# Changes to a minibinder for chorismate mutase

The binder covered a largely helical surface of a bacterial chorismate mutase, where leucine, methionine and phenylalanine side chains lay among charged ones. All structures and binding effects described here were computed, not measured.

Target sequence: MPQETAPAGDAVPEDLWRLRRSIDNIDAALVHMLAERFRVTREVGVLKAVHRLPPVDVSREEAQVAKLRGMADRAGLDADFAEDFIRRVMAEVVRQHGEIAAERRGS

Starting binder, 80 residues: SSLSEYEQAAKLAEFFMEALAELVNRGPDVKIKPESVDKIEEGLEKGFIDNEELREKARKVIRLVRENNEEFDRRERERQ

Structure prediction before any mutation:
Amino acid sequence: MPQETAPAGDAVPEDLWRLRRSIDNIDAALVHMLAERFRVTREVGVLKAVHRLPPVDVSREEAQVAKLRGMADRAGLDADFAEDFIRRVMAEVVRQHGEIAAERRGS
Amino acid sequence: SSLSEYEQAAKLAEFFMEALAELVNRGPDVKIKPESVDKIEEGLEKGFIDNEELREKARKVIRLVRENNEEFDRRERERQ
């Protein structure tokens, strides 16, 4: 007996397809939000280099982590996961800021 | 499962929306690229299936980001 998927197209059940499409749309939004965040923090890195500010500010980073953990709790996201995620992002930002500073000094 | 993956993605998206709302509360320090705002809006609208509360929250955050951009532009014109 033909299954509901045979002549109608998709082999994947509609409920699963809806969820996967929804995840794909959410992922697109997340990627664009993260990309914009990196664009903005790159601009910060240039300002830091111009004003000879250090790439890392531990006090600000810890305050930001505490704030982001609160945001994670309100969203229902595991706060430990959120902290690990944002610290990875912040570490990459610090690395980029160090490169920007070095390029401007070594030119 | 796909339901669990969807739930985790939605929670992560809500986390980023809270971060955007926090940014706007500080005032218009940096303009967000309008095309980026459009793509974020589309992804959130299409992604929050069967969850009108999160879609309404997304719309509110997107409106605040656009208002921030308008205020940024207004301040730049006034400096000239």

The binder's first helix ran from target L19, past L30, to M71 and K67. A loop crossed target E36 to V40, and the second helix returned along H32 to N25. Each trial was compared with the template, the best design up to that point.

## Trial 1: E18Q/K46E

E18Q/K46E was predicted to destabilize the complex severely, leaving no reliable binding arrangement. Binder E18 had formed a salt bridge with target R74, which neutral glutamine cannot keep, while binder K46 had rested against target N25. Either change could have been responsible.

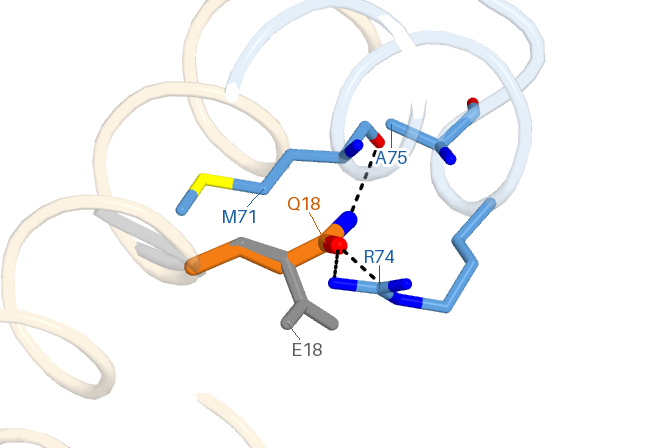
E18Q beside target M71, R74 and A75, with the old side chain gray, the new one orange and target residues blue. Each close-up shows one of several predicted models, with close polar atoms joined by dashes; only those that persist from model to model count as bonds in the text.

## Trial 2: L20K/E22D/I40V

L20K/E22D/I40V was expected to hurt greatly, and its placement was uncertain. The changes put a charge near target M33, shortened the acid that had reached target K67, and trimmed the side chain against target H32 and M33.

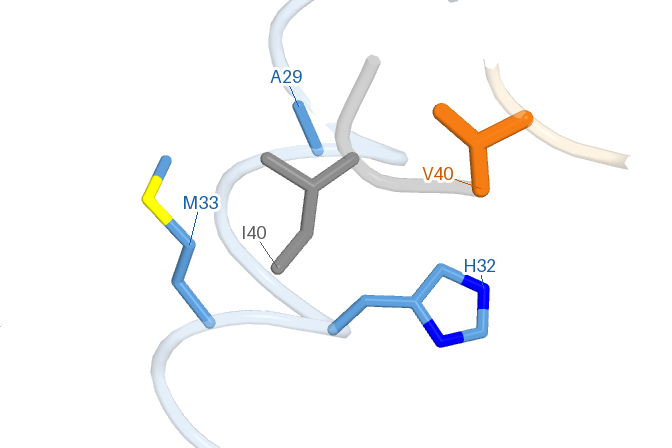
I40V, laid onto the earlier pose, with target A29, H32 and M33.

## Trial 3: F16M/E18K

With F16M/E18K came a large predicted destabilization and no dependable pose. Binder F16 had touched target L30, M33 and F85. Methionine kept that position nonpolar, but lysine at binder 18 may have been repelled by target R74.

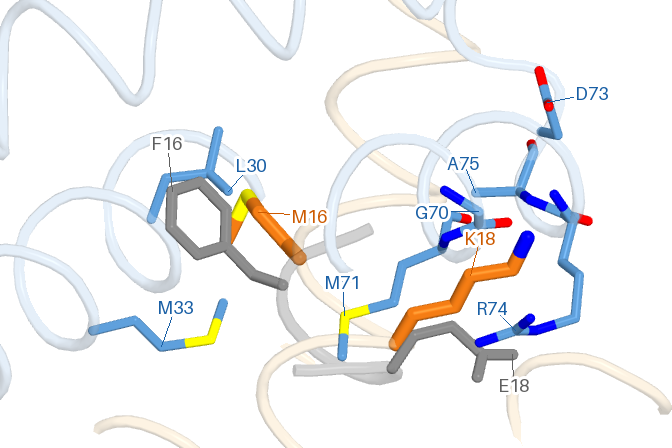
F16M/E18K, laid onto the earlier pose, with target L30, M33, M71 and R74.

## Trial 4: L3Y/L12Q/E14A/L20A

L3Y/L12Q/E14A/L20A was expected to hurt badly, and the binder could not be placed with confidence. Binder L12 had lain against target L30, where polar glutamine was plausibly a poor fit. The other replaced residues had touched target A75 or grazed L19 and M33.

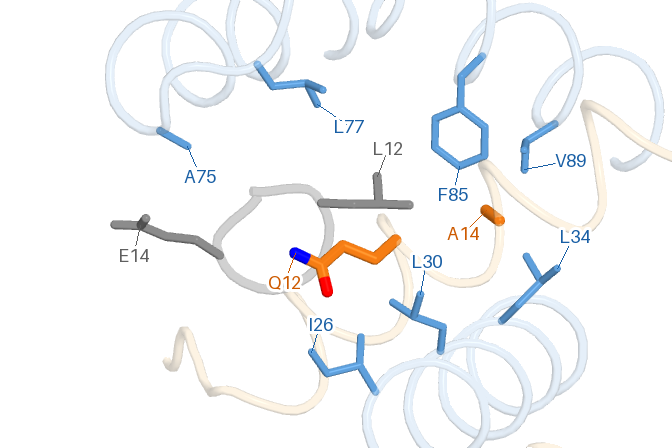
L12Q/E14A among target I26, L30, A75, L77 and F85.

## Trial 5: L23F/R26N/V30F/K33R

L23F/R26N/V30F/K33R was predicted to stabilize the complex and became the template. Binder F30 extended valine's contact with target V40 to E43 and V44. Binder R33 kept the backbone hydrogen bond to target E36 and added a salt bridge, although it lay near positive target R39. R26N removed a like charge beside target K67, and binder F23 made no steady contact. No change could be credited alone.

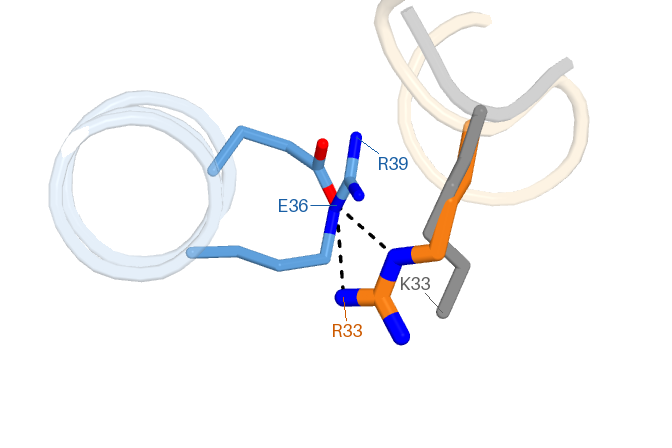
K33R with target E36 and R39.

## Trial 6: L12M/F15N/F16H/L20D

A steep loss of stability was predicted for L12M/F15N/F16H/L20D, with no trustworthy pose. Binder F15 had nestled among target L68, M71, A72, L77 and A82, and the other replaced residues had covered target L30, M33 and F85. Polar side chains probably suited this oily surface poorly.

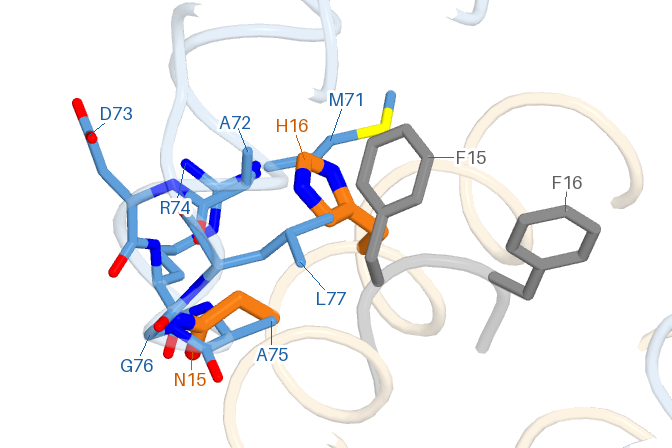
F15N/F16H, laid onto the earlier pose, with target M71, A72, A75 and L77.

## Trial 7: L12F/F16L/I49E

L12F/F16L/I49E was expected to help and was carried forward. Binder F12 reached beyond target L30 to L77, F81 and F85, while the smaller binder L16 kept target L30 and M33 but released F85. The ring's move may have filled this patch better. Binder E49 also traded isoleucine's packing for a salt bridge with target R18.

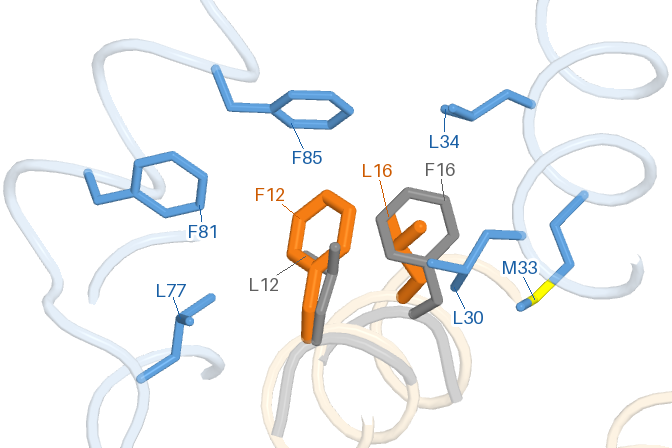
L12F/F16L against target L30, M33, L77, F81 and F85.

## Trial 8: I32A/G47A/E49W

I32A/G47A/E49W was predicted to destabilize the complex sharply. Binder A32 only brushed target E36, and binder W49 leaned on target R18 without the salt bridge. These losses, with others at target M33 and V40, apparently outweighed binder A47's new backbone hydrogen bond to target S22.

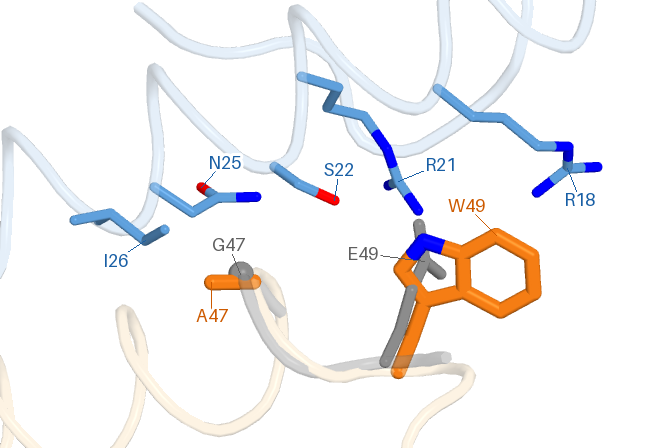
G47A/E49W near target R18, S22, N25 and I26.

## Trial 9: S2A/G43K

Predicted stability rose with S2A/G43K, which became the template. Binder position 2 stayed against target L19. Where glycine had offered little contact, binder K43 lay along target A28 and A29 and hydrogen-bonded to N25. Lysine's long nonpolar stem and polar tip made it the likelier contributor, though it was not tested alone.

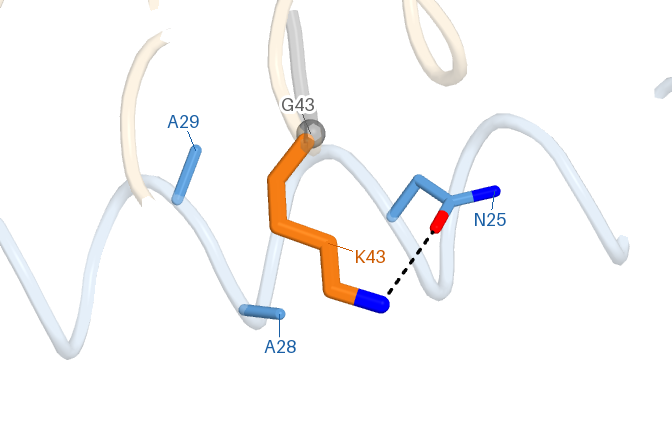
G43K with target N25, A28 and A29.

## Trial 10: E5R/F12Y/R33P/S36E

E5R/F12Y/R33P/S36E was expected to hurt substantially, and no convincing arrangement emerged. The changes reversed a charge beside target I23 and added a hydroxyl to the ring in the nonpolar patch. They also replaced both hydrogen-bond partners of target E36, one with a potentially repulsive acid.

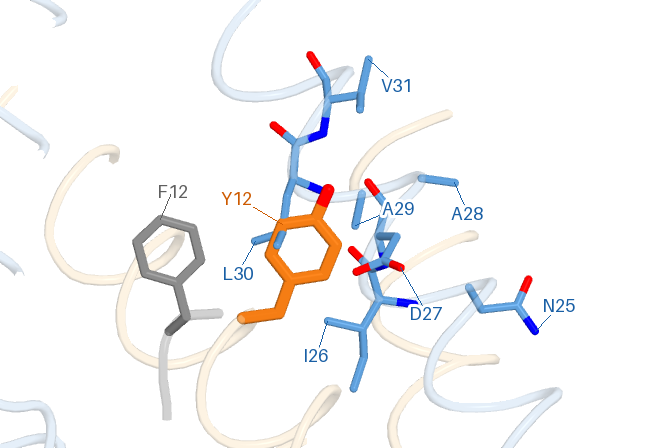
F12Y, laid onto the earlier pose, near target I26, A29 and L30.

## Trial 11: E22Q/R33H

E22Q/R33H was predicted to destabilize the complex. Binder Q22 still touched target M71 but lost K67. Binder H33 kept the backbone bond to target E36 and hydrogen-bonded to R39, which seemingly did not make up for the lost salt bridges to target K67 and E36.

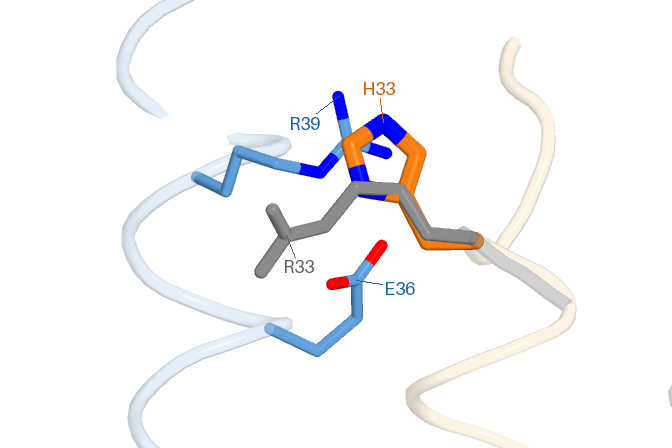
R33H with target E36 and R39.

## Trial 12: P28R/R33P

For P28R/R33P, the expectation was that it would hurt. Binder R28 gave up proline's contact with target V40 and V44. Binder P33, lacking both a backbone NH and a charge, lost target E36 and touched only R39. Binder E49's bridge to target R18 also disappeared.

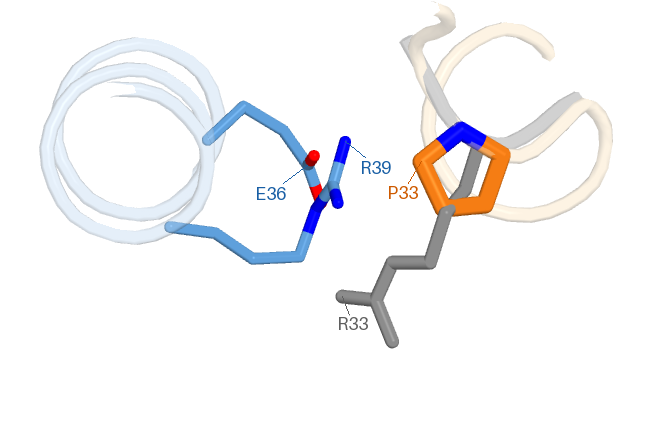
R33P with target E36 and R39.

## Trial 13: A9E/A19L/R33P/S36A

A9E/A19L/R33P/S36A lowered the predicted stability. Binder P33 and A36 could not hydrogen-bond to target E36, binder E9 sat near acidic target D27, and binder E49 again lost its bridge to target R18. Binder L19's added contact with target R37 and L68 appeared not to compensate.

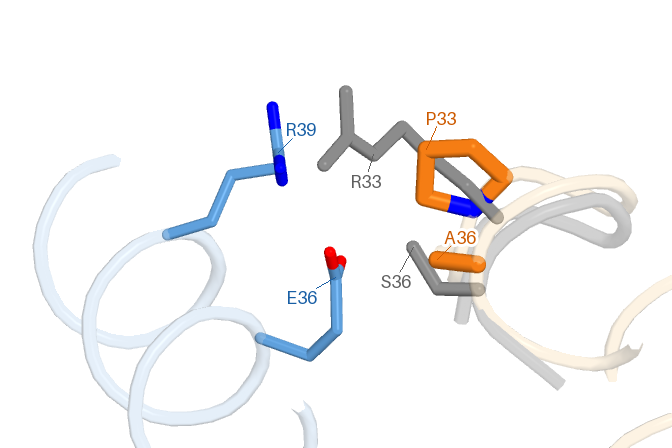
R33P/S36A with target E36 and R39.

## Trial 14: E5M/E22K

E5M/E22K was expected to hurt. Binder M5 loosened the contact with target I23, and binder K22 retained target M71 but could not pair with K67. Together with the aspartate and glutamine variants, this suggested that binder 22 benefited from both glutamate's charge and its reach.

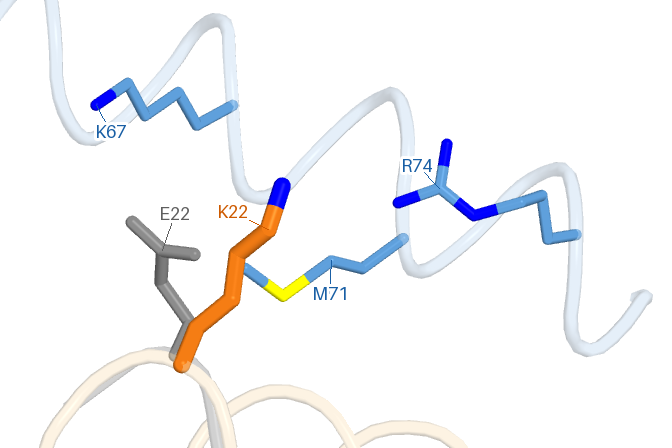
E22K with target K67, M71 and R74.

## Trial 15: A19L/F23Y/P34E/N69D

Destabilization was predicted for A19L/F23Y/P34E/N69D. In the template, binder F23 had come to rest against target R37, V40 and T41; tyrosine kept only V40, perhaps because its hydroxyl fitted poorly. Binder L19 reached target L68, while binder 34 and 69 made no steady target contact before or after.

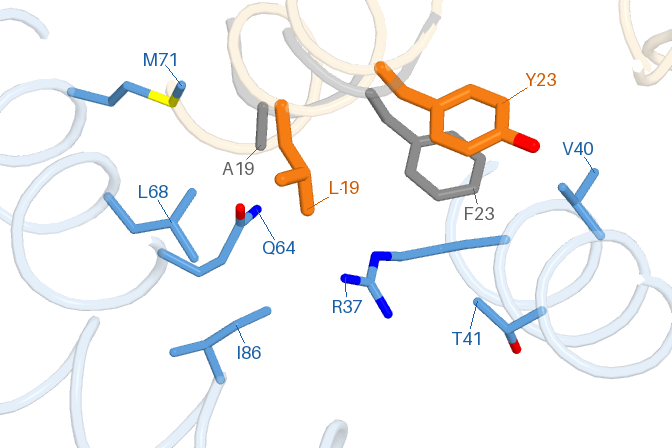
A19L/F23Y near target R37, V40, T41 and L68.

## Trial 16: K11P/E18I/P28Q

K11P/E18I/P28Q was predicted to destabilize the complex heavily. Binder I18 touched target M71, R74 and A75 but formed no salt bridge, and binder Q28 left target V40 and V44. Binder P11 shifted from target G76 to L77 and may have distorted the first helix, which also lost its bridge to target K67 and some contact with M33.

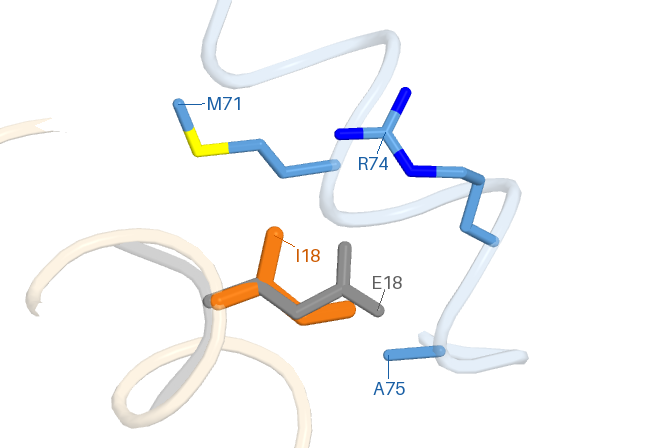
E18I with target M71, R74 and A75.

## Trial 17: L3E/L20I/F48Y

L3E/L20I/F48Y was expected to hurt. The new side chains kept their respective partners, target L19, M33 and I26, so their own contacts did not explain the result. Elsewhere, alongside some gains, binder F23 lost target R37 and T41, and binder K43 lost its hydrogen bond to target N25.

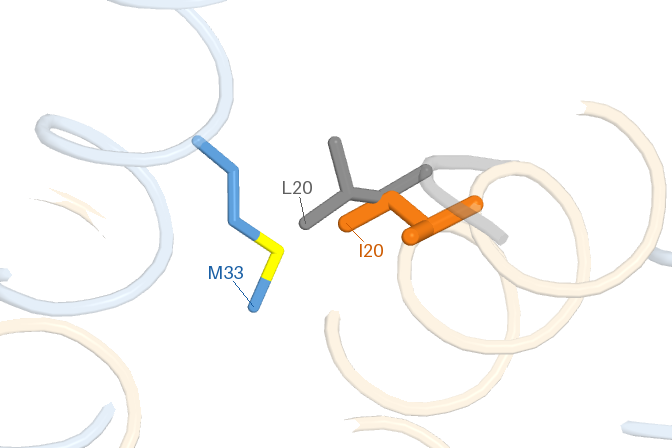
L20I beside target M33.

## The resulting design

The best design came from trial 9 and also carried the changes of trials 5 and 7. It was predicted to form a far more stable complex than the starting binder, with a confidently modelled interface.

Final binder: SALSEYEQAAKFAEFLMEALAEFVNNGPDFKIRPESVDKIEEKLEKGFEDNEELREKARKVIRLVRENNEEFDRRERERQ

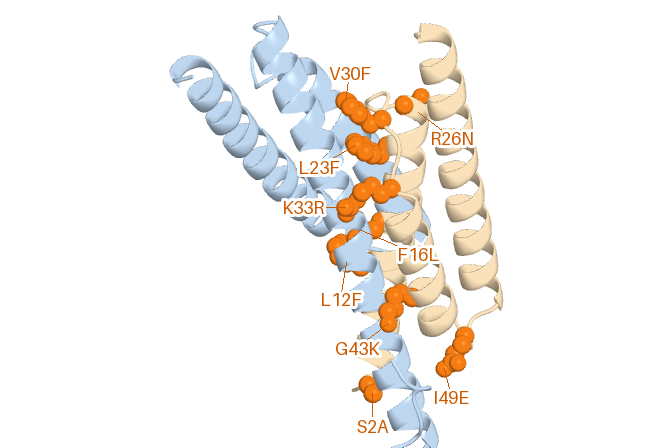
The final complex, with the target pale blue, the binder pale orange and side chains that differ from the start as orange spheres.

## What the predictions favored

Because changes came in groups, these preferences were inferences. The predictions favored a nonpolar center on the first helix: binder F12 and F15 against the patch around target L77 and F85, and binder L16 and L20 against target M33. Around target V40, they favored phenylalanine at binder 23 and 30 and proline at 28.

At the edges, they favored complementary charge: binder E18 for target R74, E22 for target K67, and E49 for target R18 and R21. Target E36 was best served by binder R33 and S36, and target N25 by the long side chain of binder K43.

They disfavored polar groups in the nonpolar center, hydroxyls on binder rings 12 and 23, proline at binder 11 or 33, and any tested replacement of the glutamates at binder 18 and 22.